# Side-chain replacements in a nanobody against a MEKHLA domain protein

The target is a bacterial MEKHLA domain-containing protein.

Target sequence: MTPFDDDFAELLLSSHLRLVGEPLCPTEWQSGPDAARWLYEKAPFGLLAHDTSADPRFLYANSTAQGCFGYSWDEFVGLPSRLSARPDGQEDRDAFVRAVTVDHFATGYRGLRVGRNGRPFWIEDVTMWDLMDAGGGIHGQAAVFRSWRPADD

Starting nanobody, numbered sequentially along its chain: EVQLLESGGGLVQPGGSLRLSCAASGFTLSDNYTSWVRQAPGKGPEWVSGIRRNGGRTYYADSVKGRFTISRDNSKNTLYLQMNSLRAEDTAVYYCAKPERDPGKPSRQYRGQGTLVTVSS

All structures and outcomes here are computational predictions, assessed where the two proteins meet, and none is measured.

## R53Y

Replacing Arg53 in the binder's CDR2 loop with tyrosine makes the design less likely to bind, by the model. Arg53 forms a salt bridge with the target's Asp103, which a neutral ring cannot do. The mutant cannot be placed reliably on the target, so the tyrosine's contacts are unknown.

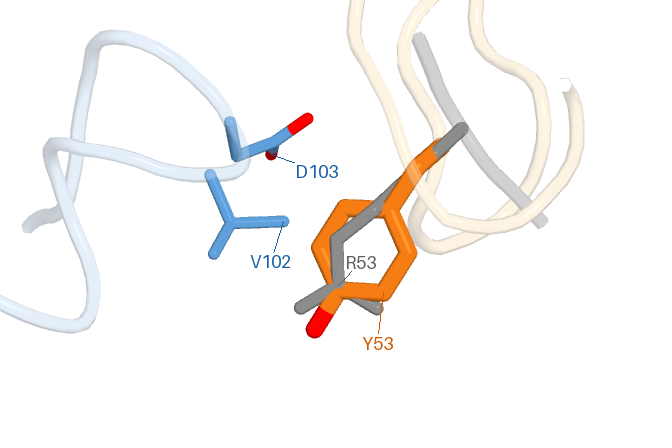
R53Y beside the target's Val102 and Asp103, with the old side chain in gray, the new in orange and target residues in blue. These views use one predicted model apiece and draw its polar contacts as dashes; the description keeps to bonds found in a majority of the models.

## Y33H and G104L

Together, Y33H in CDR1 and G104L in CDR3 are strongly disfavored by the calculation. In the starting binder, Tyr33 rests against the target's Leu19, His104 and Met132, while Gly104 shares a backbone hydrogen bond with the target's Thr52. The mutant's binding geometry is uncertain, and neither replacement can be blamed alone.

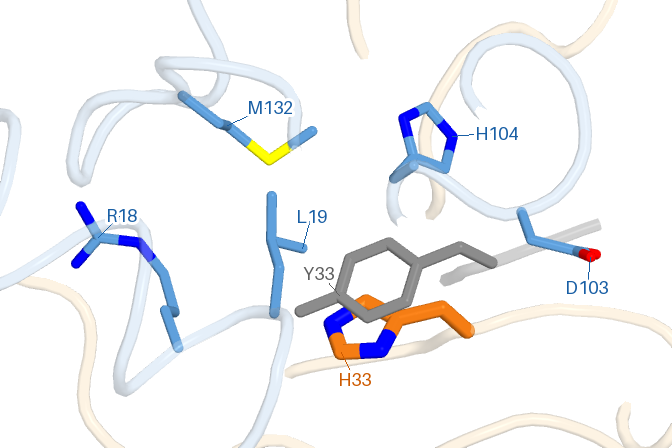
Y33H among the target's Leu19, His104 and Met132.

## R53S

With R53S, the model finds the nanobody much more likely to bind. The salt bridge goes, but serine hydrogen-bonds to the target's Asp103 through both its backbone and its side chain. The binder's Tyr33 and Arg52 also gain contact with Asp103, and Tyr33 adds a backbone hydrogen bond to the target's Val102.

A small polar residue probably lets both loops settle closer than arginine or tyrosine allows. This becomes the best design so far.

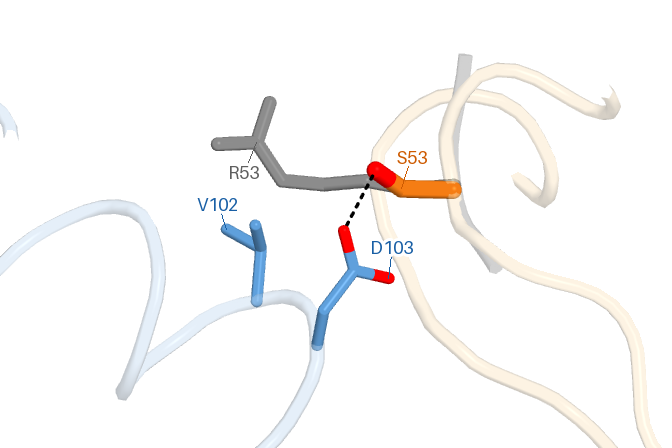
R53S next to the target's Val102 and Asp103.

## Y59N

The calculation favors Y59N, in CDR2. Tyrosine lies against the target's Val20 and Gly21, whereas asparagine hydrogen-bonds to the backbone of the target's Arg18. The binder's Tyr33 loses its own bond to that backbone, but a short amide seems well suited to this accessible stretch of main chain. Asn59 is carried forward with Ser53.

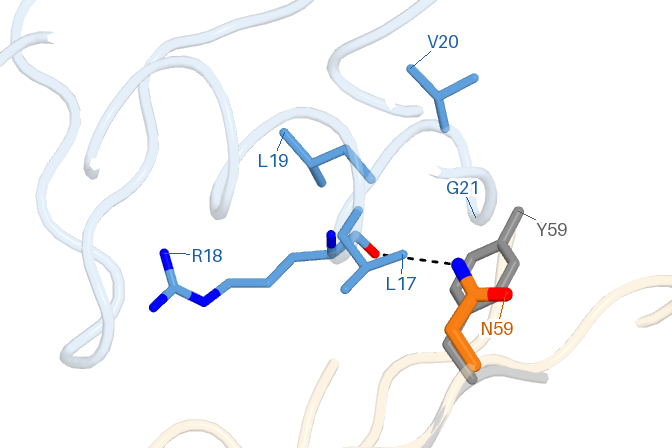
Y59N along the target's Leu17 to Gly21.

## S107G

S107G, in CDR3, leaves the predicted chance of binding about the same. Serine touches the target's Ile138 and hydrogen-bonds to its backbone, and glycine supplies a backbone bond instead. Elsewhere, a new contact with the target's Ala54 may help offset lost bonds to its Asp130 and Gly135. Ser107 stays.

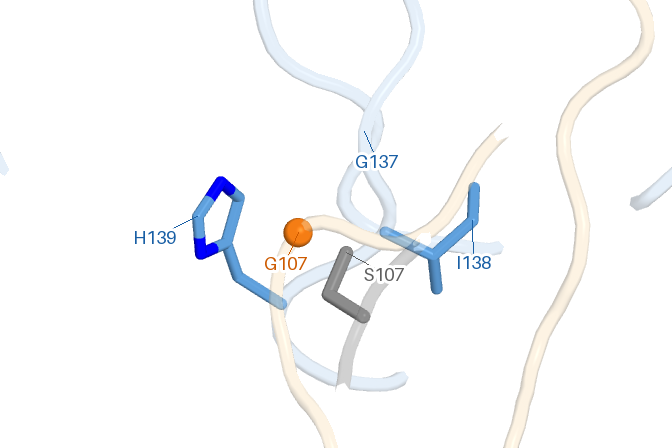
S107G beside the target's Gly137, Ile138 and His139.

## R101L

The CDR3 replacement R101L is neither favored nor disfavored by the calculation. Leucine gives up arginine's salt bridge to the target's Asp130, keeps contact with Ile138, and reaches Thr52 and Gln141. Extra packing may compensate for the missing charge pair. The replacement is not kept.

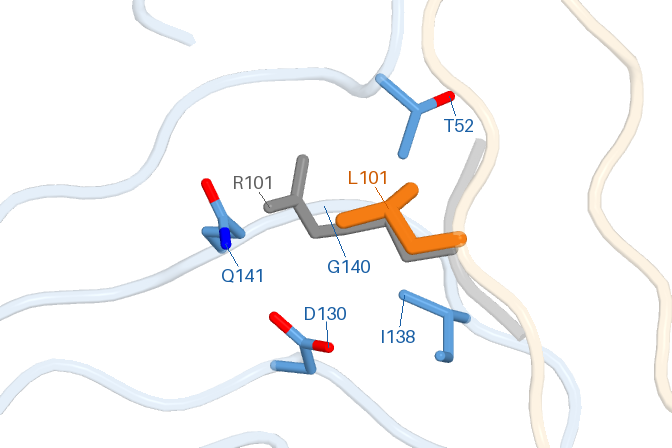
R101L among the target's Thr52, Asp130, Ile138 and Gln141.

## R57S and N59Y

A mutant combining R57S and N59Y in CDR2 is about as likely to bind, by the model, as the best design so far. Hydrogen bonds from these positions to the target's backbone at Gly21 and Arg18 disappear. In exchange, the binder's Tyr59 touches Gly21 and its Tyr33 regains the bond to Arg18.

Since N59Y undoes an earlier gain, R57S may be compensating, though the contacts do not show how. Neither is adopted.

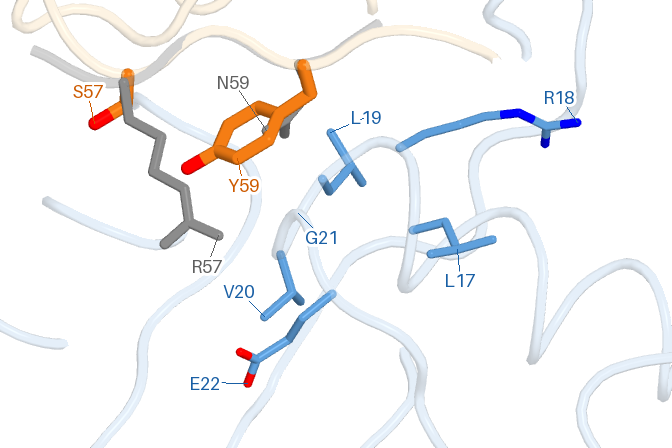
R57S and N59Y along the target's Leu17 to Glu22.

## Y33M and N59Y

Pairing Y33M with N59Y makes binding much less likely, by the model. Methionine retains most of Tyr33's contacts but misses the target's Met132. Tyr59 trades the hydrogen bond to the target's Arg18 for contact with Val20 and Gly21. Losing the aromatic ring at position 33 plausibly hurts, but both replacements may contribute.

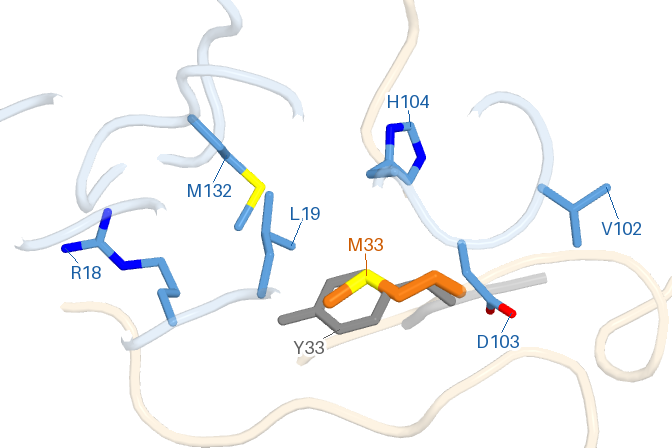
Y33M with the target's Leu19, Asp103, His104 and Met132.

## Y33L

On its own, Y33L is heavily disfavored by the calculation. Tyrosine spans the target's Leu19, Asp103, His104 and Met132 while its backbone bonds to Val102. Leucine holds on to His104 alone. Hydrophobicity is apparently insufficient here, as the shorter, branched side chain fails to bridge these separate segments.

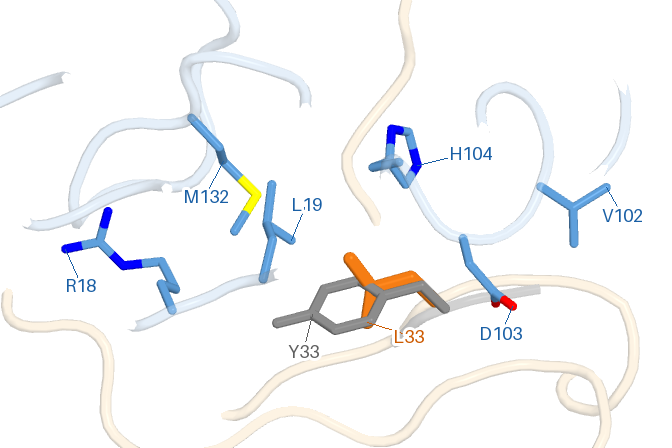
Y33L with the target's Leu19, Val102, His104 and Met132.

## E100Y

The model rates E100Y, in CDR3, as less likely to bind. Glutamate and tyrosine both merely graze the target's His104 and Ile138, so the contacts do not explain the drop. Glu100 remains.

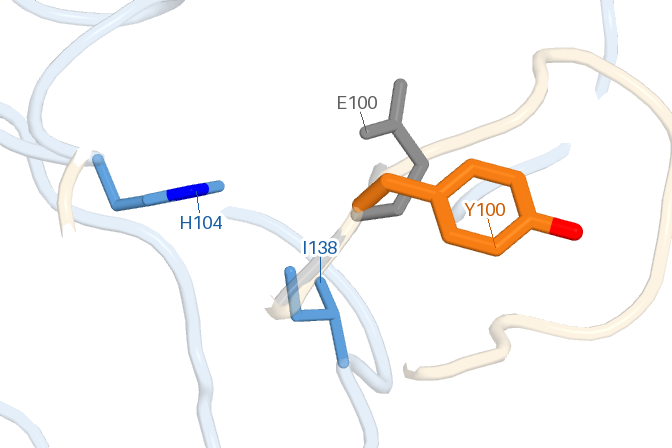
E100Y near the target's His104 and Ile138.

## Y33R

Y33R leaves the nanobody far less likely to bind, by the model. Arginine adds hydrogen bonds to the target's backbone at Arg18, Leu19 and Asp103, but loses contact with Met132, as methionine and leucine do. That shared loss suggests the ring's reach to Met132 matters, and partly burying a charge may cost more than the new bonds repay. Tyr33 is retained.

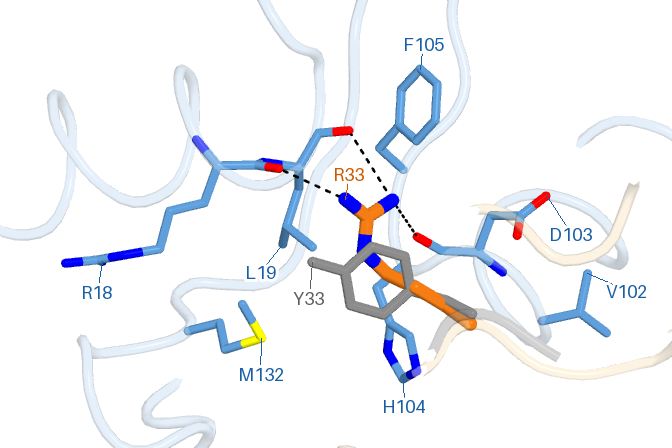
Y33R among the target's Arg18, Leu19, Asp103 and Met132.

## D31L and R52H

The calculation is essentially indifferent to D31L in CDR1 combined with R52H in CDR2. Either residue at position 31 only brushes the target's Val102. His52 preserves arginine's hydrogen bond to the target's Leu19 and its contact with Phe105, while packing against Leu19 and Asp103 may make up for a lost bond to Val20. The pair is set aside.

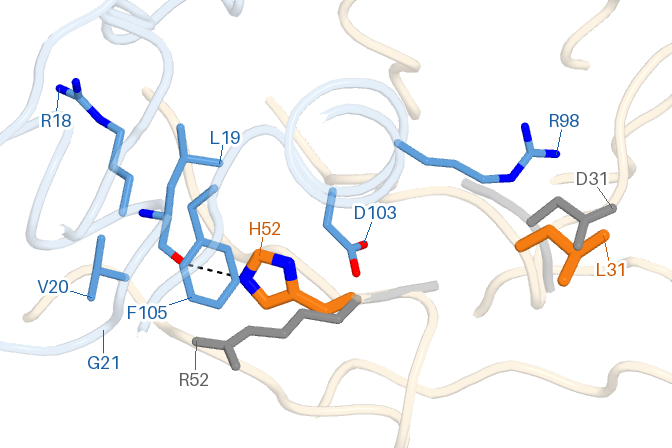
D31L and R52H with the target's Leu19, Val20, Arg98, Asp103 and Phe105.

## N32F and G104L

Introducing N32F in CDR1 alongside G104L makes the design more likely to bind, by the model. Phenylalanine sits against the target's Val102, which asparagine hardly reaches. Leu104 loses the backbone bond to the target's Thr52 and finds no lasting partner. Elsewhere, the binder's Asn59 gains a bond to the target's Leu17 backbone, its Pro103 meets the target's Ala54, and its Ser107 loses the bond to Ile138.

Covering a hydrophobic valine is a plausible source of the gain, but neither replacement is tested alone. Both join the best design so far. Because G104L is tolerated here, Y33H looks the likelier cause of their earlier joint setback.

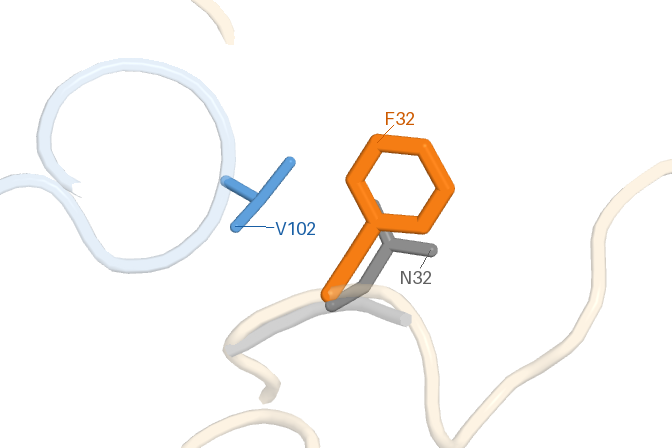
N32F beside the target's Val102.

## Q109M

Predicted binding hardly shifts with Q109M, in CDR3. Glutamine hydrogen-bonds to the backbone of the target's Gly135 and touches Gly136, while methionine lies along Gly135 to Gly137. The binder's Arg108 gains contacts with the same loop, but its Pro99 loses a bond to the target's His104. These changes appear to cancel, and Gln109 stays.

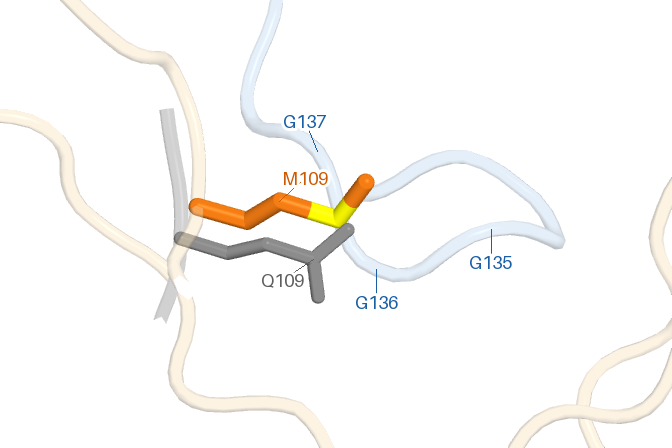
Q109M along the target's Gly135, Gly136 and Gly137.

## F32R

F32R draws no clear preference from the calculation. Arginine contacts the target's Val102 as phenylalanine does, perhaps through the hydrocarbon part of its side chain. Reach may therefore matter more than aromaticity here. Phe32 is kept.

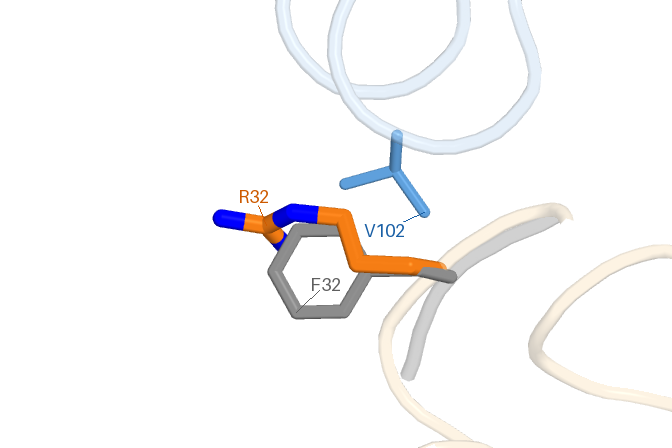
F32R next to the target's Val102.

## R52W and P99H

The combination of R52W and P99H is disfavored by the calculation. Tryptophan swaps arginine's hydrogen bonds to the target's Leu19 and Val20 backbone for one to Asp103. In CDR3, histidine keeps proline's packing but bonds to the target's Gly136 instead of His104.

Other binder residues gain hydrogen bonds, yet Val37, Arg101 and Pro103 lose contact with the target's Gly135, Ile138 and Ala54, respectively. The larger rings may disturb the overall fit, though their effects cannot be separated. Neither is kept.

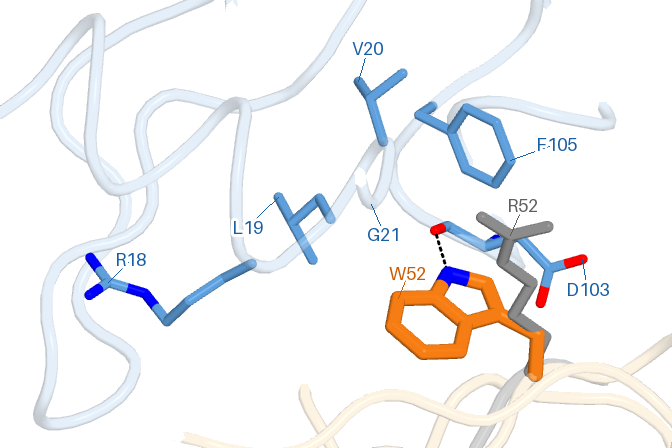
R52W among the target's Leu19, Val20, Asp103 and Phe105.

## N32F, R53S, Y59N and G104L together

The best design overall carries these four replacements and is, by the model, far more likely to bind than the starting nanobody.

Final sequence: EVQLLESGGGLVQPGGSLRLSCAASGFTLSDFYTSWVRQAPGKGPEWVSGIRSNGGRTNYADSVKGRFTISRDNSKNTLYLQMNSLRAEDTAVYYCAKPERDPLKPSRQYRGQGTLVTVSS

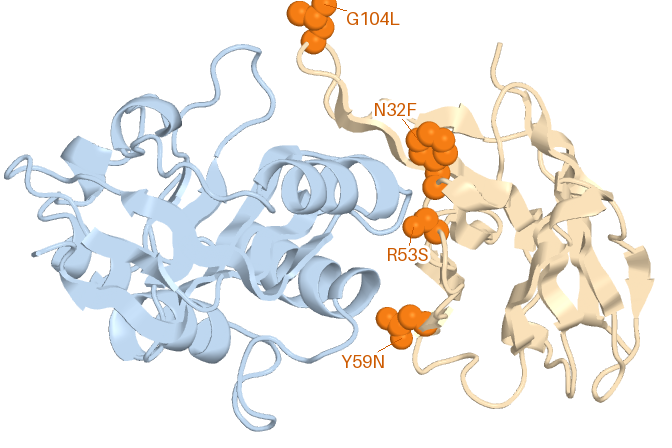
The final complex, with the target in pale blue, the binder in pale orange and side chains that differ from the start as orange spheres.

## What this target wants from a binder

The predictions favor tyrosine at binder position 33, bridging the target's Leu19, His104 and Met132. They also favor small polar residues in CDR2, with serine at 53 bonding to the target's Asp103 and asparagine at 59 to its Leu17 and Arg18 backbone. At 32, phenylalanine and arginine serve about equally in reaching the target's Val102.

The binder's Trp47, Pro99, Pro106 and Gln109 line the target's Met132 to Ile138 stretch, while its Arg52 holds the target's backbone at Leu19 and Val20. Binder positions 101, 107 and 109 tolerate the alternatives tried.

The calculation argues against replacing Tyr33, placing tyrosine at 53 or 100, or combining Trp52 with His99. Extra hydrogen bonds do not reliably improve predicted binding when existing packing is lost.